# Nanobody substitutions against citrate lyase holo-[acyl-carrier protein] synthase

The target was citrate lyase holo-[acyl-carrier protein] synthase from Fretibacterium sp. OH1220_COT-178.

Target sequence: MALHIGPDEVGGDVGTQGLRRHPFRFSRNVPMANTMREILEAREARWLRRLELSRRGTVLTVTLNVPGPDKTAPHWVNAHRRLCAILECGLRPFGLRYRERNVAADGAEAHFVLGTDALKAKEIAVRFEEEHPAGRLVDADVMDASGRPVGRDVLGLPPRRCLCCGRPARDCAVLRAHPLEEVLARAEAILDVVWEGAGGGERRDG

Starting nanobody, numbered sequentially: EVQLVESGGGLVQAGGSLRLSCVASGIDVKRRIMAWYRQPPGNERDWVATIFGSLTGYADSVKGRFTVSRDNAKNTLYLQMNSLEPEDTATYYCWDAFKNIWGQGTLVTVSS

A model of the two together, with the target as the first chain:
Amino acid sequence: MALHIGPDEVGGDVGTQGLRRHPFRFSRNVPMANTMREILEAREARWLRRLELSRRGTVLTVTLNVPGPDKTAPHWVNAHRRLCAILECGLRPFGLRYRERNVAADGAEAHFVLGTDALKAKEIAVRFEEEHPAGRLVDADVMDASGRPVGRDVLGLPPRRCLCCGRPARDCAVLRAHPLEEVLARAEAILDVVWEGAGGGERRDG
Amino acid sequence: EVQLVESGGGLVQAGGSLRLSCVASGIDVKRRIMAWYRQPPGNERDWVATIFGSLTGYADSVKGRFTVSRDNAKNTLYLQMNSLEPEDTATYYCWDAFKNIWGQGTLVTVSS
């Protein structure tokens, strides 16, 4: 497996999500309330981690746009690992200083700290999102060394497109233009390309 | 089906130059993250250079001496190697990151 030689394994193993305060389980209503709170806490932690890392340089944060509530299913987590390994190869020219990977309640995330300026980092991020066959599932967000997010608009680019129809993704999400089942089916189909050409040691489900 | 075929390796004296070629089929090299790696005898495979669109980057050990480039009409990736040193002796591999596909390699030997 030659890819393992190129991209290095990320050392950011996932710890236990949330702290278990009670071994006791209650009615079906309790899990949904706790899951939503854990997701929101994970998003806040991600933002704070980006800010912390930005003191060391430009930060590229990579997540997957996982439709629906099951953001930590193994196939999404494993696809994220592989896509990050591929993207890392494109990042090498930009002075990769640090990397970490974590899986939390809001899914897998990776952070890369780069020695290049944020505009150049955003160019590579957008190119990957647009050119990789599964790149439509990738959110590669850039924060500059001053802690400011850098969007596609600073490159004069249009917003991200919907998975189902090609309209701006925000418009479809706001209008709930597509049922969740349709969005998930489309996302799963796109995800399958991640495993084309993968070696025997990397599997979608393992 | 994606295939990468390297060529251009051989024996060269220190200070000399070689140009390696990687002919691709089944992909469009201008839209890919492509890289050159090398494996010195008895050692692990080391990154040499990456090209992605107009962006290029090089390992410190080859910076200034090696240049990666593309010929889109021939769907071919090149590695121009100048000022070769004995430490550059290795099998050189072309790699497509998106599909994780390697070529068969081409041997470069740099003699004193």

All structures and binding effects described here were computed, and none was measured.

## The CDR loops along the target helices

The G57K mutant was expected to be a weaker binder than the starting design. The nanobody's CDR2 glycine had only grazed target P93. With lysine there, the complex could not be modelled reliably, leaving the cause unclear.

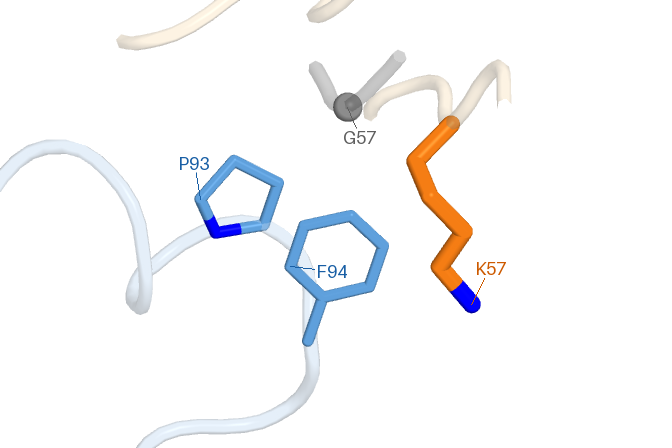
G57K near target P93 and F94, with the old residue in gray, the new one in orange and target residues in blue. Here and below, any dashes link polar atoms that lie close in one sampled model; some don't hold up in repeat predictions, and the text doesn't count them.

I33V + F98L also lowered predicted binding. I33 in CDR1 had rested against target C89 and G90, and F98 in CDR3 against target I86, F128, E131 and H132. Smaller side chains may have filled these sites less well, but the mutant's placement was uncertain.

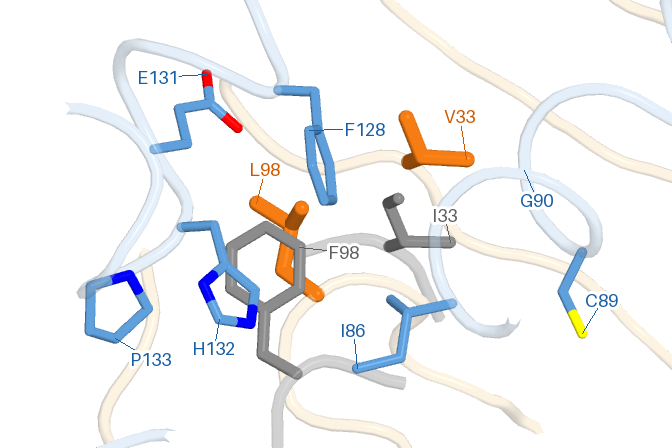
I33V + F98L with target I86, C89, G90, F128, E131 and H132.

K30E + R32H was expected to be a stronger binder and became the incumbent. Neither CDR1 position touched the target consistently before or after, so contacts did not explain the gain. Reducing the loop's positive charge may have helped indirectly.

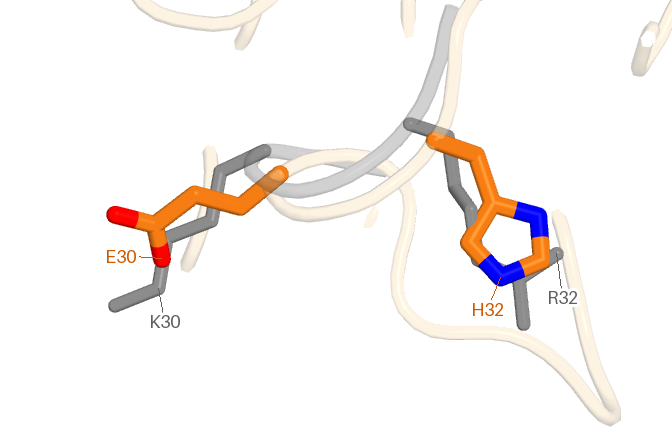
K30E + R32H, with no target residue close enough to be drawn.

For R31K + F98L, the prediction was much weaker binding than the incumbent's, with no dependable structure. The nanobody's R31 had formed a salt bridge with target E131. Lysine kept the charge but lacked arginine's broad hydrogen-bonding group, while leucine removed the aromatic ring at 98. Either could have mattered.

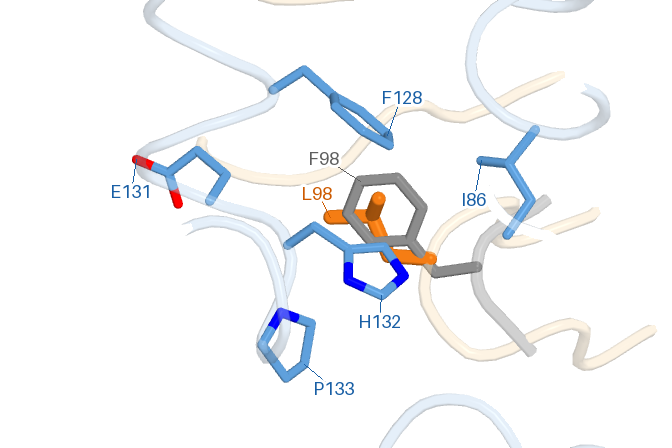
F98L with target I86, F128, E131, H132 and P133.

G57L + N100D was likewise expected to be a much weaker binder. The original residues had made only glancing contact, G57 with target P93 and N100 with target R82 and G197. Those contacts did not account for the loss, and the mutant's position was unresolved.

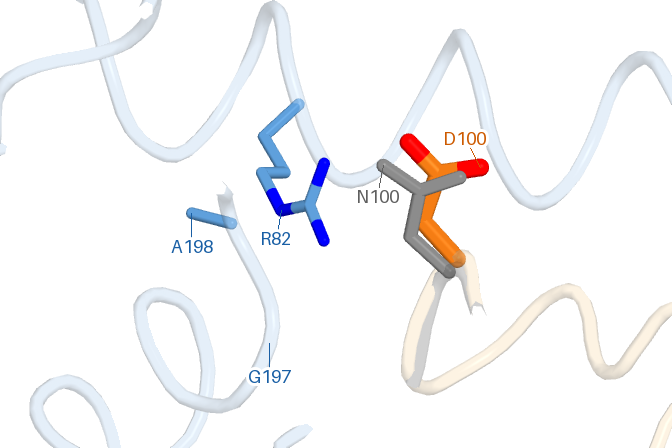
N100D overlaid on the earlier pose, near target R82, G197 and A198.

Predicted binding fell sharply with A97R + F98D. In CDR3, A97 had brushed target I86, while F98 had lain against I86, F128, E131 and H132 of the target. No reliable arrangement emerged, but two charged side chains plausibly suited this partly hydrophobic surface poorly.

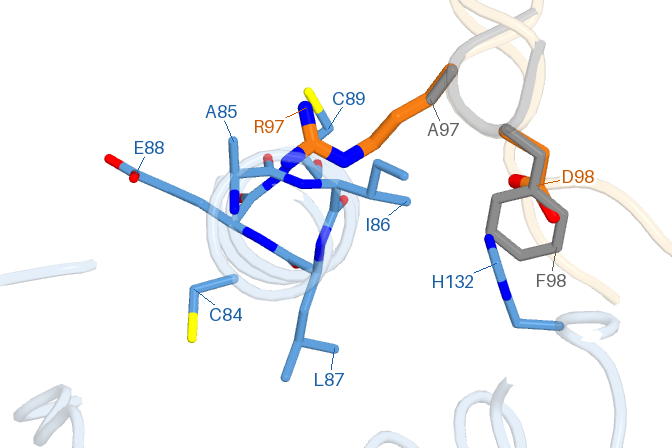
A97R + F98D overlaid on the earlier pose, near target I86, L87, C89 and H132.

R31K + G57R gave another mutant expected to be a far weaker binder. It altered the residue that had paired with target E131 and placed a long side chain where glycine had skirted target P93. The complex was too uncertain to show whether the salt bridge survived.

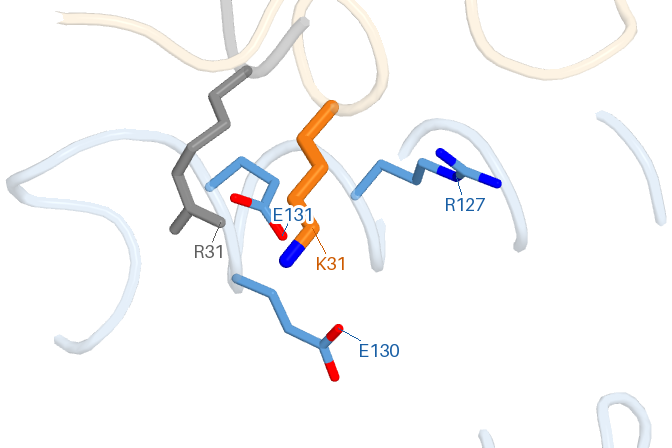
R31K with target R127, E130 and E131.

A much weaker binder was also predicted for I33A + S54T, again without a trustworthy placement. The incumbent's I33 lay against target I86 and G90, whereas its S54 scarcely reached target R127. Lost hydrophobic bulk at 33 was a plausible cause, though it was not isolated.

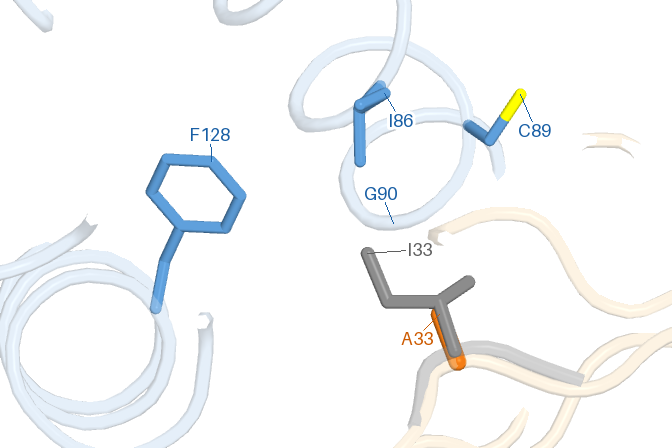
I33A overlaid on the earlier pose, with target I86, C89, G90 and F128.

S54N + F98I was expected to bind far more weakly too, and its contacts could not be established. It changed the serine bordering target R127 and replaced the ring beside target F128 and H132. Every F98 replacement had accompanied a loss, suggesting a preference for the ring, although none was tested alone.

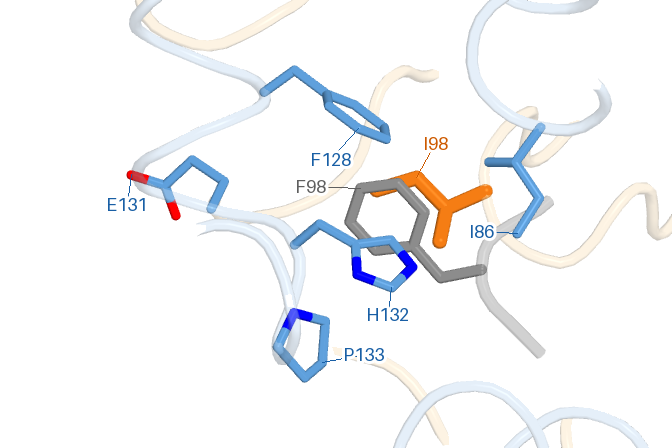
F98I with target I86, F128, E131, H132 and P133.

## CDR2 and the surface around target E131

T50S + F52W left predicted binding about unchanged, and the incumbent was retained. Serine at 50 loosened the contact with target P93. Tryptophan at 52 kept the contacts with target R127 and F128, reached target I124 and hydrogen-bonded to target E131. However, the nanobody shifted and its R31 lost the E131 salt bridge, so gains and losses may have cancelled.

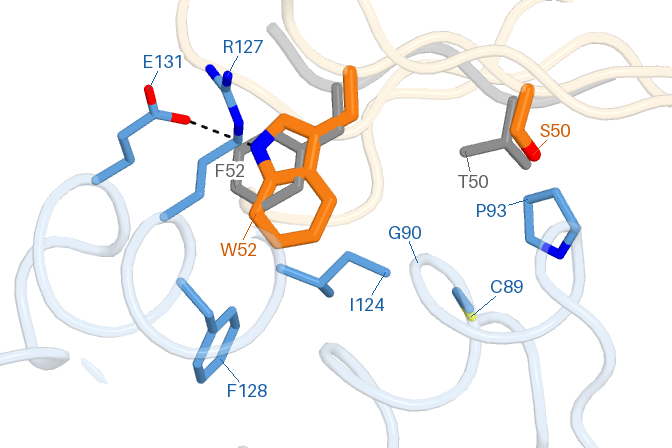
T50S + F52W with target P93, I124, R127, F128 and E131.

K99R produced a mutant expected to be a stronger binder, and it was carried forward. The lysine had formed a salt bridge with target E196. Arginine instead hydrogen-bonded to the backbone of target E131 and lay against target P133, interactions suited to its flat, donor-rich tip. The nanobody's I33 and T50 also gained contact with target F94, and its F52 with target K120, suggesting a better overall fit.

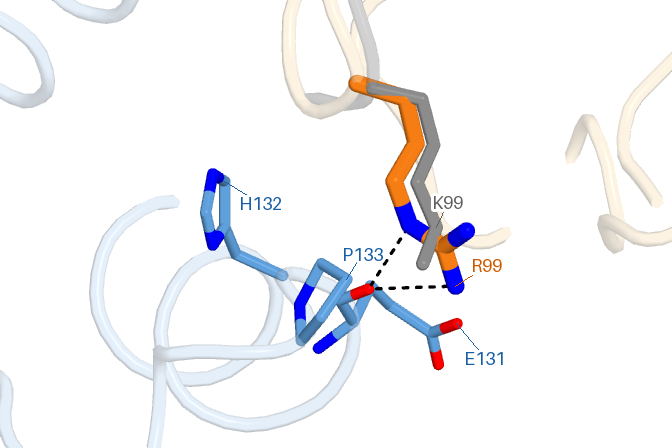
K99R with target E131, H132 and P133, the old binder overlaid on the new pose.

With I33L, the nanobody was expected to be a weaker binder. Leucine still met target G90 but no longer F94. The nanobody's F52 lost target F94 and K120, although its F98 gained target E131. Because leucine and isoleucine are the same size, branching probably made the difference.

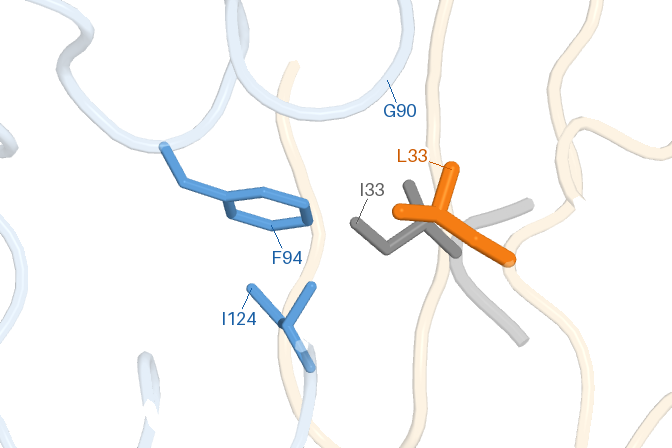
I33L with target G90, F94 and I124.

H32N + R99Y also weakened predicted binding. In the incumbent, H32 now touched and hydrogen-bonded to target E131, whereas asparagine made no lasting contact. Tyrosine at 99 stayed against target P133 but lacked the bond to the target's E131 backbone. The nanobody shifted and its R31 lost a salt bridge with target E130. New contacts, including one between the nanobody's E30 and target R127, apparently did not compensate.

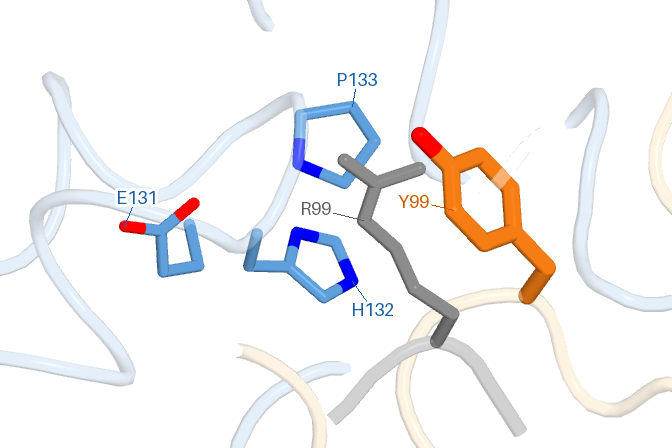
R99Y with target E131, H132 and P133.

## The surface around target F94 and K120

L55T + G57K was expected to be a much stronger binder and became the incumbent. Leucine at 55 had leaned on target F94 and K120, whereas threonine hydrogen-bonded to K120. Lysine at 57 lay along target P93 and F94, which glycine had hardly reached. The nanobody's I33 also gained target I124, and its R99 target H132. G57K alone had been unfavorable in the starting design, so its effect probably depended on T55 or the earlier substitutions.

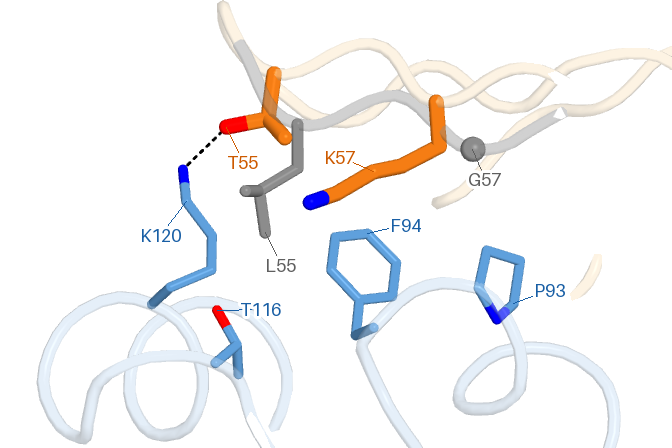
L55T + G57K with target P93, F94, T116 and K120.

I33V on its own reduced predicted binding. Valine reached the same target residues as isoleucine, G90, F94 and I124, but the nanobody's R99 lost contact with target H132. The missing carbon may have left a looser fit, consistent with a site sensitive to both size and shape.

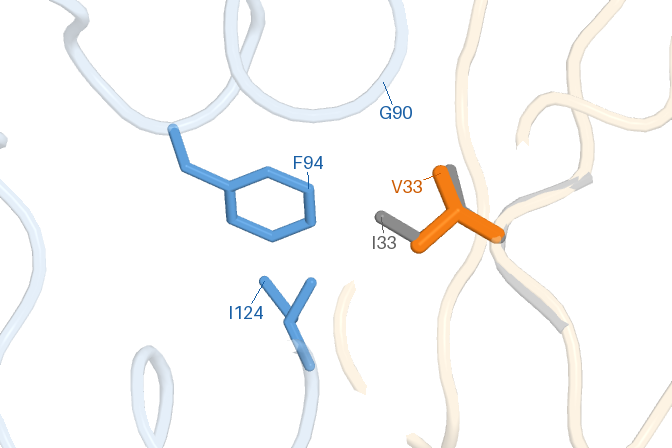
I33V with target G90, F94 and I124.

## The charged patch and the hydrophobic helix faces

The R31T mutant was expected to be a weaker binder. Arginine had formed salt bridges with target E130 and E131, despite lying near the like-charged target R127. Threonine still touched R127 and E131 and hydrogen-bonded to the latter. The lost salt bridges apparently outweighed any relief from repulsion.

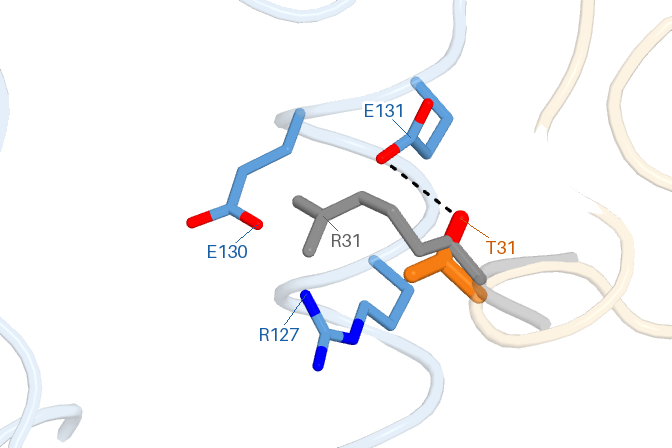
R31T with target R127, E130 and E131.

A far weaker binder was predicted for I33V + T55V. Valine at 33 kept target F94 and I124 but lost G90, and the nanobody's Y37 newly met target H4. Valine at 55 touched target K120 but could not hydrogen-bond to it. The loss exceeded that of I33V alone, suggesting that the threonine hydroxyl mattered.

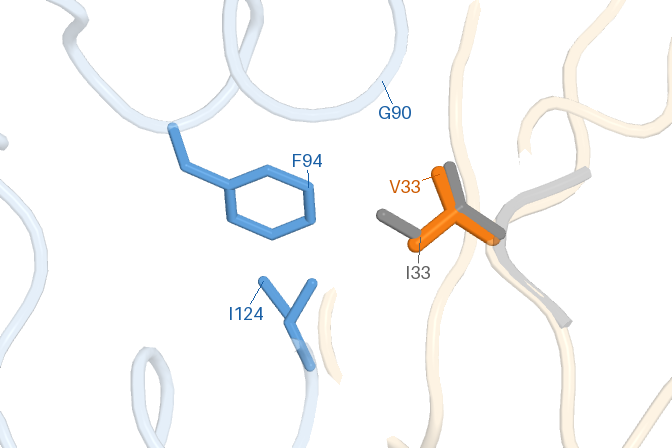
I33V with target G90, F94 and I124.

A97L + N100D was expected to be a much weaker binder. Leucine at 97 pressed against target I86, L87 and G90, and aspartate at 100 kept target I86 while adding a salt bridge with target R82. The nanobody's F98 gained target E131 but lost I124, its I33 lost target G90, and its R99 lost target H132. The new contacts may have come at the expense of the central fit.

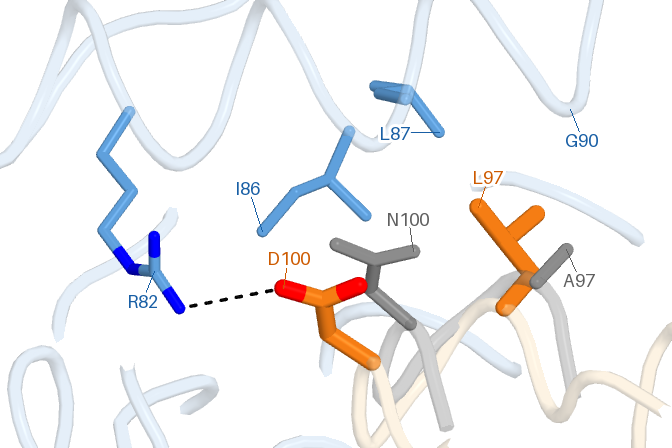
A97L + N100D with target R82, I86, L87 and G90.

## The interface as a whole

The best design carried K30E + R32H + L55T + G57K + K99R. It had a confidently modelled interface and was expected to be a much stronger binder than the starting nanobody.

Final sequence: EVQLVESGGGLVQAGGSLRLSCVASGIDVERHIMAWYRQPPGNERDWVATIFGSTTKYADSVKGRFTVSRDNAKNTLYLQMNSLEPEDTATYYCWDAFRNIWGQGTLVTVSS

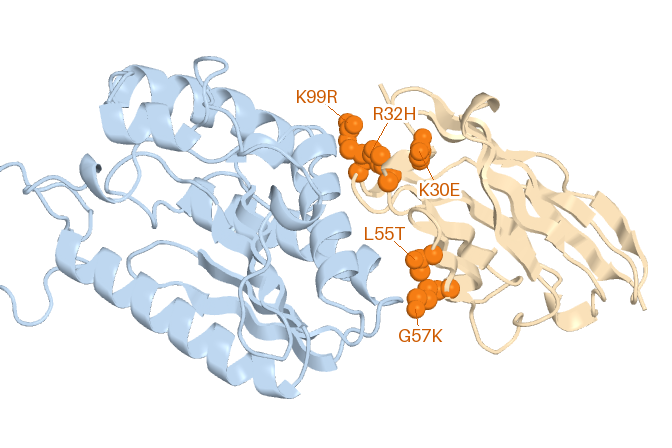
The final complex, with the target in pale blue, the binder in pale orange and side chains differing from the start as orange spheres.

The predictions favored a closely fitted hydrophobic center. The nanobody's I33 met target G90, F94 and I124, and outperformed both leucine and valine. Its aromatic F52 and F98 covered the target helix bearing I124 and R127. Its W47 and T50 rested against target P93, and its W95, never varied, against target C89 and G90.

Around that center, the predictions favored specific polar side chains on the nanobody: arginine at 31 for target E130 and E131, histidine at 32 for target E131, and arginine at 99 for target H132 and P133. They also favored a hydroxyl at 55 for target K120, combined with lysine at 57 along target P93 and F94.

They disfavored shrinking or reshaping the nanobody's I33 and removing its charge at 31. Replacing F98, enlarging A97 and placing aspartate at 100 also appeared best avoided, although these were tested only alongside other substitutions. Added contacts brought no predicted benefit when established ones were lost with them, except where, as with K99R, the surrounding fit also improved.